Nanobody variants against an AsnC family transcriptional regulator

The nanobody covered a helix, a neighbouring strand and nearby loop residues on its target, an AsnC family transcriptional regulator from Alphaproteobacteria. All structures and outcomes here came from computer prediction, and none from an assay.

Target sequence: MSERDHPGRDPRAADNRDLDNRAPDNSDRDNRGLDPHDRRLLALVQRNNRRSHDALAAELNLSASAVRRRLKRLRDEGVIVGDVSIVEPGRRMVTVITSIRLLRETHAVYEAFKRRMRDSNAVAQCYTVSGEADFIVIAHFDDLKRYEEWIDRYILTDDAVQRSETNIVYSRVKYETAVSV

Starting nanobody: EVQLLESGGGLVQPGGSLRLSCAASGFPFEIYAMSWVRQAPGKGPEWVSGITLGGISTYYADSVQGRFTISRDNSKNTLYLQMNSLRAEDTAVYYCARVSYYFDNGKFIIGRIYSRGQGTLVTVSS

Modelled complex:
């Protein structure tokens, strides 16, 4: 953190006690306005959001009320965007990753495709990407028949789709939602 | 071990019909798209037809559209090709293939052939 101290000091060595009375400093905030406690708190709750405020406070050396206020602020400011449970999918679930290139690269065509993906309950994630594809779509289905109905309805009948390629996921080698803050 | 075993080829007169079968084993048949590819003597391979995992969607080369029908029975791990109104230019060795695919301008395109059988010969001549 800070080094510091005043080495050519005062012989009373009592001077090292002047490091102890420190309030949080706004200069410790990053580009998003997060201080070190915010970042530690986010790291903890991204892995387990069921711990009590008291337990979090103990680990962070904060009061429970400080933890509560920070979490409320982080939610109000949109840093924490949701609180959800992550479940193990059933053994029959089919996950696909579909790459899409659109025929036209206009704003209207892109926005129409985005709306179709947002409206599909099977679509879990949809990204605009660089490279040969315009979108990467990740979707989950109860079985192969549901996947085939979906690809026909949402992709193969869409005249704006120039190219699509679907990869069936055989296994999840790693699945992680936490991000570094 | 992955195996694809084609059968049903033979000699037939123009205008006749044949039904090809492909018995698959050694892999989960129902999660792969399948295709028929043919190779005429002295020519390169030609895609004939493709079918999606559940058999809902079928695709055909222009040269066979309306005459050939691809189907699959996932409970029997078997792929079929019903060939009607056969012509001399349909003479080829027909291969069953396990494939990846993509769509480009609405056309089913084989991306990769993971495996194929040894083929079954179809000869159409008077």
């Amino acid at each position: 953190m800070s080094e510091r101290d005043h080495p050519g000091r005062d012989p009373r060595a009592a001077d090292n006690r002047d490091l102890d009375n420190r309030a949080p400093d706004n200069s410790d905030r990053d580009n998003r306005g997060l201080d070190p406690h915010d970042r530690r708190l986010l790291a903890l709750v991204q892995r387990n959001n069921r711990r009590s405020h008291d337990a979090l406070a103990a680990e962070l050396n904060l009061s429970a009320s400080a933890v509560r206020r920070r979490l409320k602020r982080l939610r109000d400011e949109g840093v924490i965007v949701g609180d959800v449970s992550i479940v193990e999918p059933g053994r029959r679930m089919v996950t696909v990753i579909t790459s899409i290139r659109l025929l036209r690269e206009t704003h209207a065509v892109y926005e129409a495709f985005k709306r179709r993906m947002r409206d599909s309950n099977a679509v879990a994630q949809c990204y605009t990407v660089s490279g040969e594809a315009d979108f990467i779509v990740i979707a989950h289905f109860d079985d192969l028949k549901r996947y085939e109905e979906w690809i026909d309805r949402y992709i193969l009948t869409d005249d704006a789709v120039q190219r699509s390629e679907t990869n069936i996921v055989y296994s999840r080698v790693k699945y992680e939602t936490a991000v570094s803050v | 071990e992955v195996q694809l075993l084609e059968s049903g080829g033979g000699l037939v007169q123009p205008g006749g019909s044949l039904r090809l079968s492909c018995a698959a084993s050694g892999f989960p048949f129902e999660i792969y798209a399948m295709s028929w590819v043919r190779q005429a003597p002295g020519k390169g391979p030609e895609w004939v037809s493709g079918i999606t995992l559940g058999g809902i969607s079928t695709y055909y080369a222009d040269s066979v559209q309306g005459r050939f029908t691809i189907s699959r029975d996932n409970s029997k791990n078997t792929l079929y090709l019903q060939m009607n109104s056969l012509r001399a230019e349909d003479t080829a060795v027909y291969y069953c293939a396990r494939v990846s695919y993509y769509f480009d301008n609405g056309k089913f395109i084989i991306g990769r052939i993971y495996s194929r059988g040894q083929g079954t010969l179809v000869t159409v001549s008077s």

Each variant was made from, and compared with, the best design so far, called the working design. Residues numbered 144 and above belong to the target; lower numbers belong to the binder unless marked otherwise.

The first variant combined Ile56Leu in CDR2 with Asp104Glu in CDR3. Ile56 had rested against Glu148 on the helix, while Asp104 had only grazed Gln162 and Arg163 on the strand. The result was expected to be a stronger binder and became the working design. Leu56 kept the packing and added a backbone hydrogen bond to Glu148. Glu104 lay against Arg163 and formed a salt bridge with the target's Arg101, probably helped by its longer reach. Either edit could have supplied the gain.

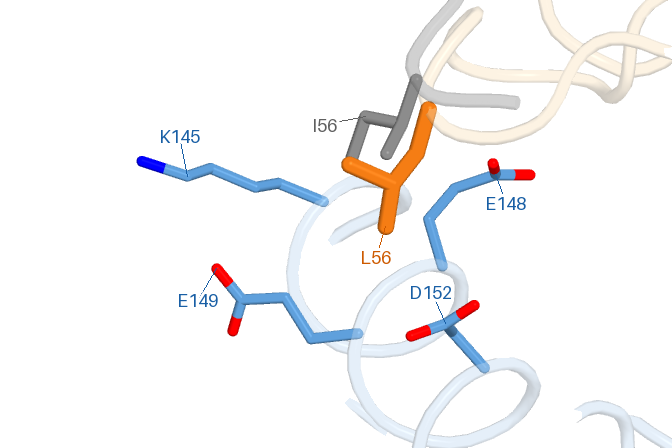
Ile56Leu, with the old side chain gray, the new one orange, and target Lys145, Glu148, Glu149 and Asp152 blue. Each close-up shows one of several predicted models, with close polar atoms joined by dashes; a bond that most other predictions lack is treated as absent in the text.

Next came Tyr59Asn in CDR2 and Tyr101Asp in CDR3. Tyr59 had made slight contact with Leu156, and Tyr101 with Tyr147 and Glu165. Predicted binding stayed about the same, and neither edit was kept. Asn59 had no steady partner, and Asp101 merely brushed Glu165, suggesting that both positions were peripheral. Thr52 and the Leu53 backbone also lost their hydrogen bonds to Glu148, and the contacts did not explain why this cost so little.

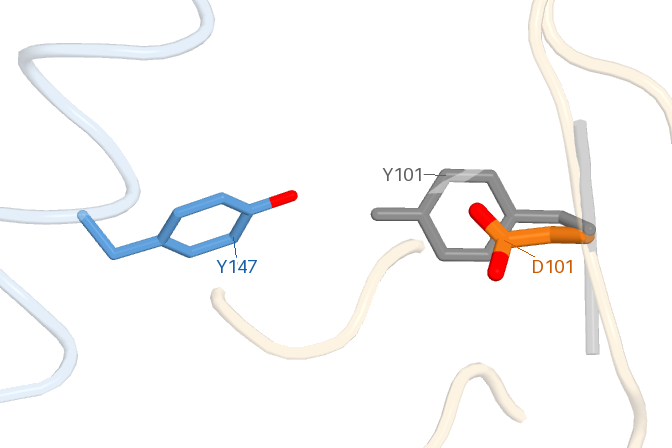
Tyr101Asp beside target Tyr147.

Phe103Trp changed a CDR3 residue that had packed against Leu156 and shared a backbone hydrogen bond with Ser164. This variant was expected to bind about as well, so Phe103 stayed. Tryptophan preserved those contacts and also reached Val161. The site apparently had room for a larger ring without rewarding it.

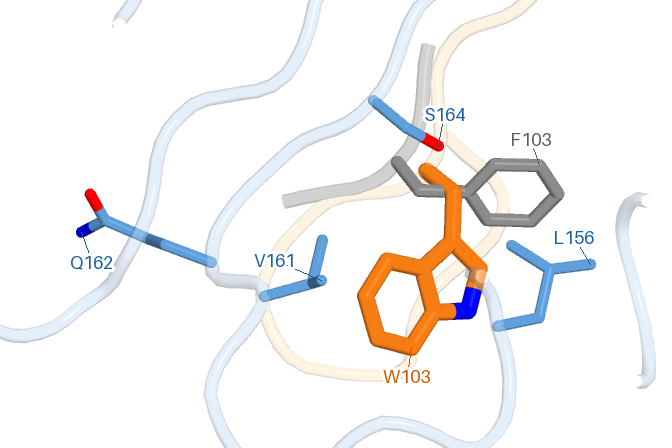
Phe103Trp among target Leu156, Val161, Gln162 and Ser164.

Tyr102Trp and Phe103Ala were tried together. Tyr102 had lain across Arg163 and Glu165, next to Phe103's contacts with Leu156 and Ser164. A far weaker binder was expected, and the pair was dropped. The variant could not be placed reliably on the target, leaving its contacts unknown. Crowding at 102 or loss of the ring at 103 could have been responsible.

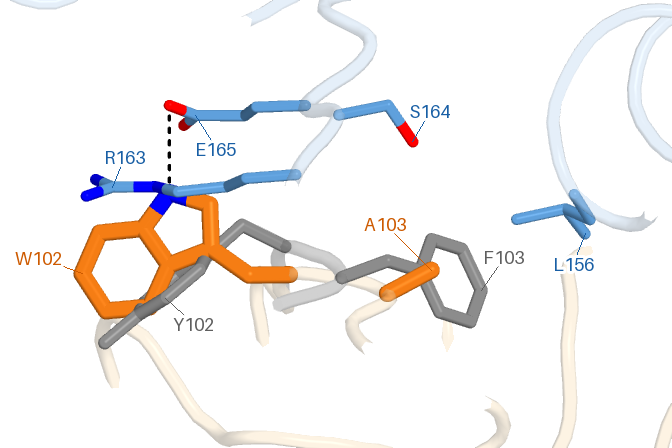
Phe103Ala and Tyr102Trp with target Leu156, Arg163, Ser164 and Glu165.

Another variant joined Tyr32Ile in CDR1 to Gly54Lys in CDR2. Tyr32 had hydrogen-bonded to Tyr170, and the Gly54 backbone to Glu148. It was expected to be a weaker binder and was set aside. Both bonds gave way to glancing contact. Isoleucine lacks tyrosine's hydroxyl, and lysine may have been too long to sit close to the helix, despite a charge opposite to that of Glu148.

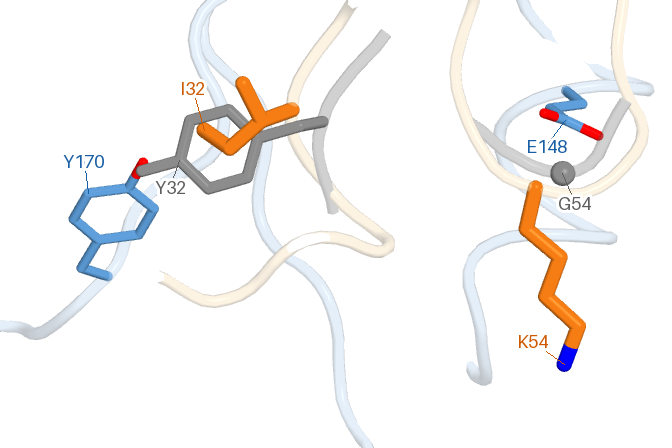
Gly54Lys and Tyr32Ile with target Glu148 and Tyr170.

Glu30Gly in CDR1 came with Thr52Ser in CDR2. Glu30 had leaned on Leu144, and Thr52 had hydrogen-bonded to Glu148. Expected binding was essentially unchanged, and the working design stood. Gly30 hardly reached Leu144, while Ser52 retained the bond, probably because serine also carries a hydroxyl close to the backbone.

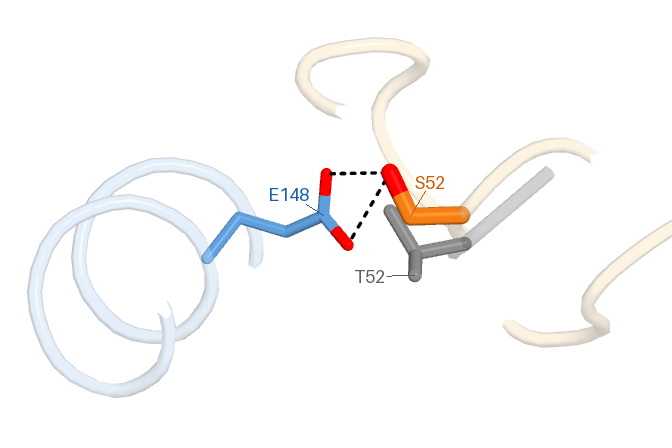
Thr52Ser beside target Glu148.

Gly54Ala and Asn105Met altered residues that had bonded through their backbones, Gly54 to Glu148 and Asn105, in CDR3, to Gln162. The prediction was for a stronger binder, and both edits were carried forward. With those bonds intact, Ala54 nestled against Leu144, Lys145 and Glu148, and Met105 against Gln162 and the target's Leu103, though Glu104 stopped packing against Arg163. Added nonpolar contact at either site plausibly explained the gain.

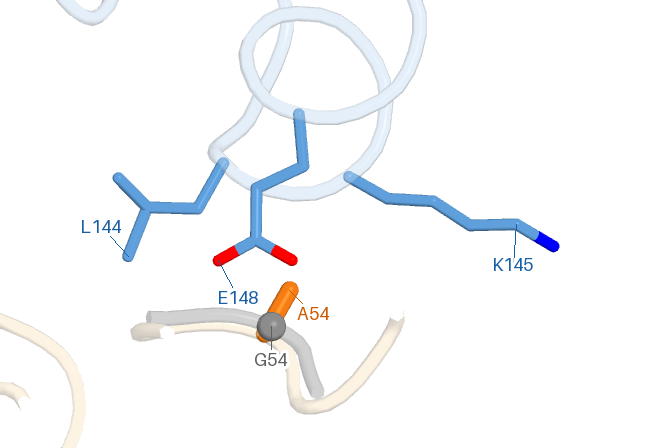
Gly54Ala with target Leu144, Lys145 and Glu148.

Leu53Met changed a CDR2 residue that had touched Leu144 and Ile168 and bonded through its backbone to Glu148. This edit alone was expected to make a stronger binder, and it entered the working design. Met53 kept the bond and lay against Leu144 and Tyr147. Nearby, Ile31 gained packing with Leu144 and Thr52 with Glu148, while Glu30 and Ala54 lost theirs with those respective residues. The flexible, unbranched methionine may have fitted the helix more comfortably.

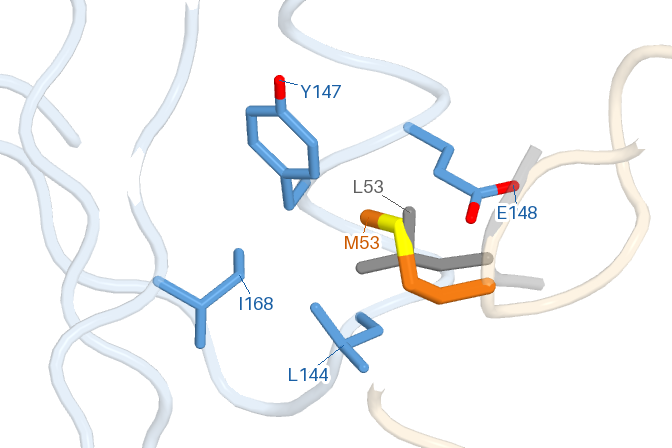
Leu53Met among target Leu144, Tyr147, Glu148 and Ile168.

Ser57Met in CDR2 was paired with Phe103Tyr. Ser57 had scarcely reached Glu148, and Phe103 had still engaged Leu156 and Ser164. The variant was expected to be a stronger binder, and both edits were retained. Met57 stretched along Glu148 and Asp152, Tyr103 reproduced phenylalanine's contacts, and Leu56 lost its packing against Lys145. Wider coverage of the helix was a plausible cause, though neither edit was tested alone.

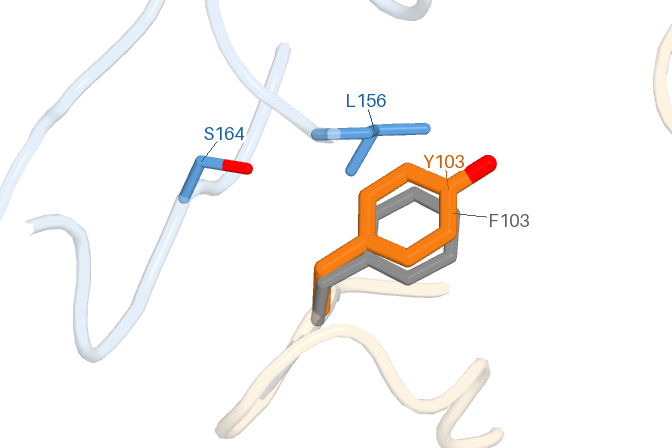
Phe103Tyr with target Leu156 and Ser164.

Glu30Phe and Thr52Lys followed. Glu30 had by then only skimmed Leu144, whereas Thr52 had both packed against Glu148 and hydrogen-bonded to it. Predicted binding was much weaker, and the edits were discarded. Phe30 settled against Leu144, and Lys52 still touched Glu148 but without the hydrogen bond. A long side chain may have been unable to replace the short hydroxyl, although an effect of Phe30 could not be excluded.

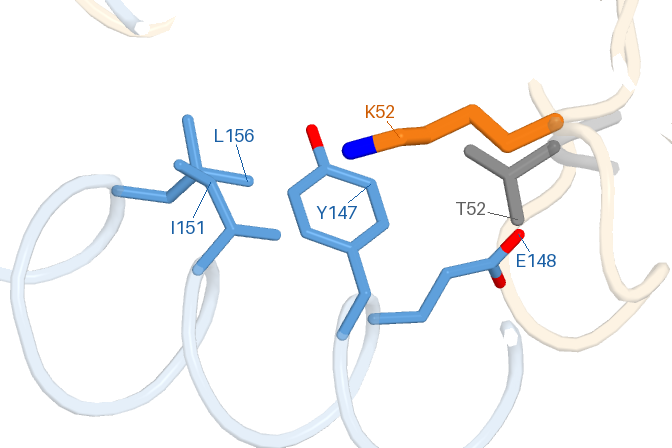
Thr52Lys among target Tyr147, Glu148, Ile151 and Leu156.

Tyr102Leu replaced the ring that had covered Arg163 and Glu165. The variant was expected to be a far weaker binder, so tyrosine remained. Leucine touched the same residues, and contacts even appeared elsewhere: Ile31 with Ile168, Met57 with Leu156, and a backbone hydrogen bond between Tyr101 and Thr166. The contacts therefore did not explain the loss. Perhaps a flat ring with a polar tip suited these charged side chains better than a branched hydrocarbon did.

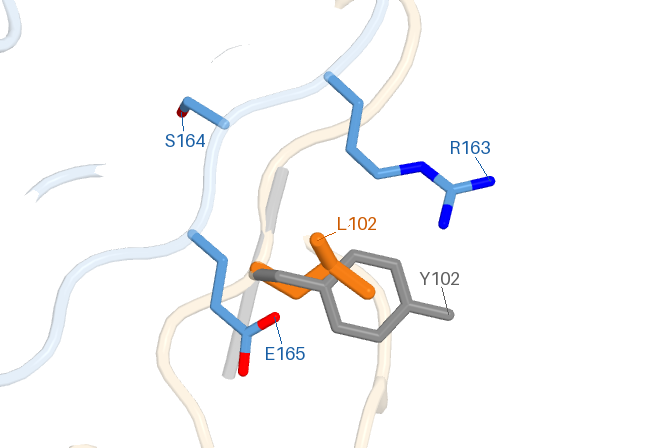
Tyr102Leu beside target Arg163, Ser164 and Glu165.

Thr52Gln was combined with Tyr101Leu. Thr52 had been packed and bonded to Glu148, and Tyr101 had lightly touched Tyr147 and Glu165. A much weaker binder was predicted, and neither edit survived. Gln52 touched Glu148 without bonding to it, and Leu101 had no consistent contact. Glu104 lost a salt bridge it had by then formed with Arg163, and packing shifted elsewhere. The result fitted a preference for a small hydroxyl residue at 52, without isolating it.

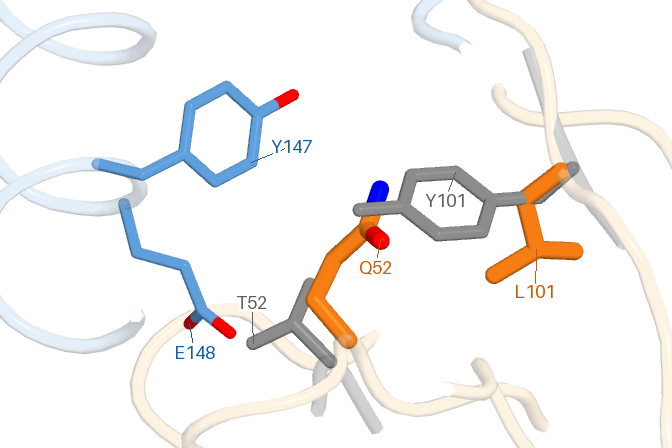
Thr52Gln and Tyr101Leu with target Tyr147 and Glu148.

Tyr101Leu was also tried with Tyr102Asp. Tyr101 had sat at the fringe of Tyr147 and Glu165, and Tyr102 over Arg163 and Glu165. This pair was expected to give a weaker binder and was not adopted. Leu101 packed against Tyr147 and made a backbone hydrogen bond with Thr166. Asp102 formed a salt bridge with Arg163, but Glu104 lost its own, and the new negative charge lay close to Glu165. Repulsion and the missing ring may have outweighed the added contacts.

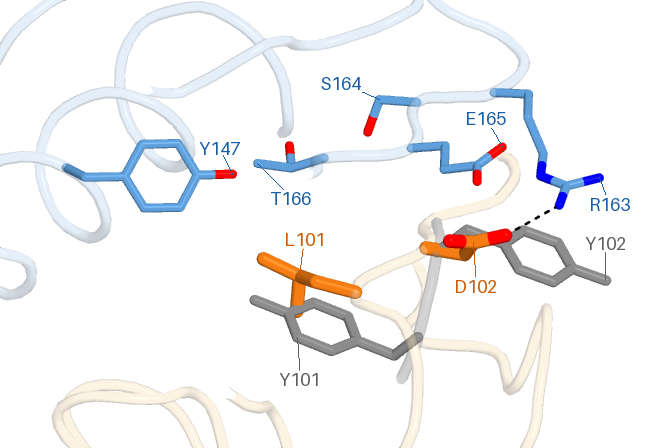
Tyr102Asp and Tyr101Leu with target Tyr147, Arg163, Ser164, Glu165 and Thr166.

Tyr102Gln came with Met105Leu. Tyr102 had spanned Arg163 and Glu165, and Met105 had engaged Gln162 and the target's Leu103. Binding was expected to be weaker, leaving the working design as it was. Gln102 hydrogen-bonded to Glu165 but no longer packed against Arg163, while Leu105 matched methionine's contacts. Although Ile31 and Tyr101 gained contacts, these apparently did not compensate, and loss of the ring again seemed the likelier cause.

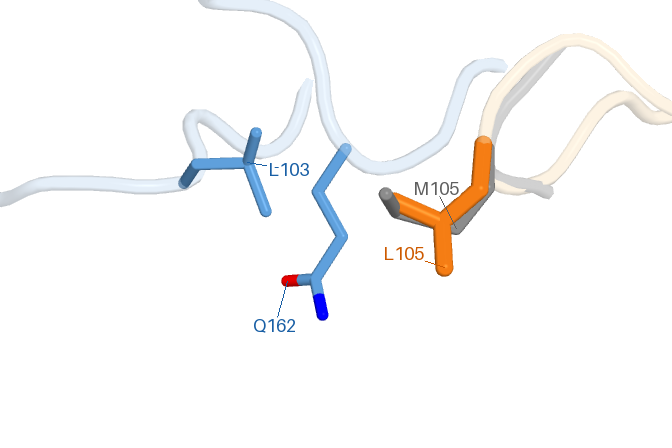
Met105Leu beside target Leu103 and Gln162.

Met57Trp and Met105Tyr put rings where Met57 had touched Glu148 and Asp152, and Met105 had touched Gln162 and the target's Leu103. The variant was expected to be a comparable binder, so both methionines stayed. The rings kept the existing contacts and added hydrogen bonds, Trp57 to the Glu148 backbone and Tyr105 to Gln162. These may have gained little because they replaced bonds to water.

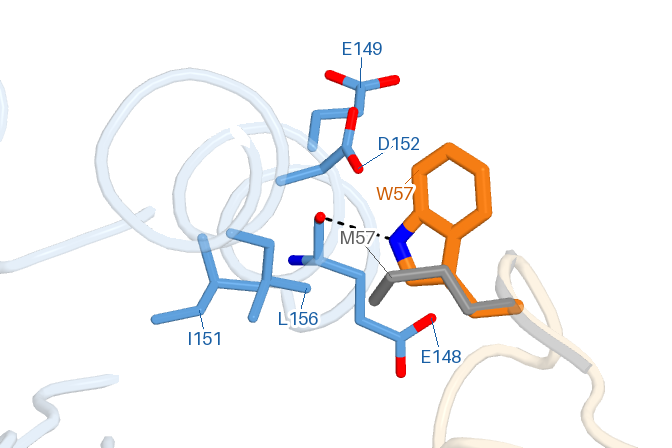
Met57Trp among target Glu148, Glu149, Ile151, Asp152 and Leu156.

The best design overall carried Leu53Met, Gly54Ala, Ile56Leu, Ser57Met, Phe103Tyr, Asp104Glu and Asn105Met. It was expected to be a far stronger binder than the starting nanobody, and its interface was predicted with confidence.

Final sequence: EVQLLESGGGLVQPGGSLRLSCAASGFPFEIYAMSWVRQAPGKGPEWVSGITMAGLMTYYADSVQGRFTISRDNSKNTLYLQMNSLRAEDTAVYYCARVSYYYEMGKFIIGRIYSRGQGTLVTVSS

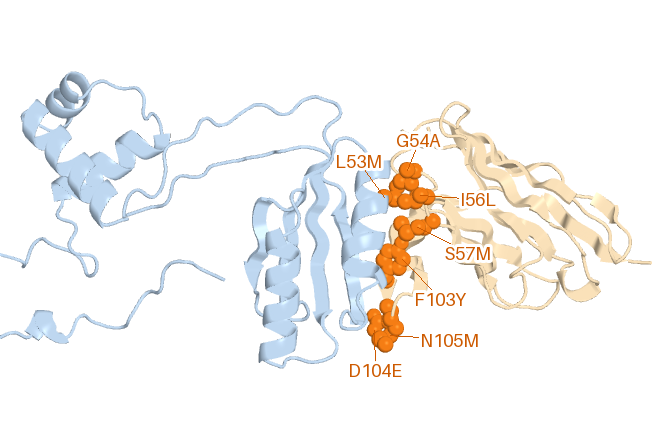
The final complex, with the target pale blue, the binder pale orange and side chains that differ from the start as orange spheres.

The predictions favored a binder that held the helix with CDR2 and the strand with CDR3, while Ile31 in CDR1 covered Leu144 and Tyr170. On the helix, Glu148 was the focus, receiving hydrogen bonds from the CDR2 backbone and a small hydroxyl residue at 52, either threonine or serine. Methionine was preferred to leucine at 53. Alanine at 54, leucine at 56 and methionine at 57 each belonged to a favorable pair of edits.

Along the strand, the predictions favored tyrosine at 102, an aromatic ring at 103 against Leu156, and backbone hydrogen bonds from 103 and 105 to Ser164 and Gln162. Glutamate at 104 suited the nearby target arginines, and a sizeable side chain at 105 reached the target's Leu103. The clearest change to avoid was replacing Tyr102. Paired edits also argued against lysine or glutamine at 52, alanine at 103, and lysine at 54 together with isoleucine at 32. Tryptophan at 57 or 103 and tyrosine at 105 added contacts without improving predicted binding.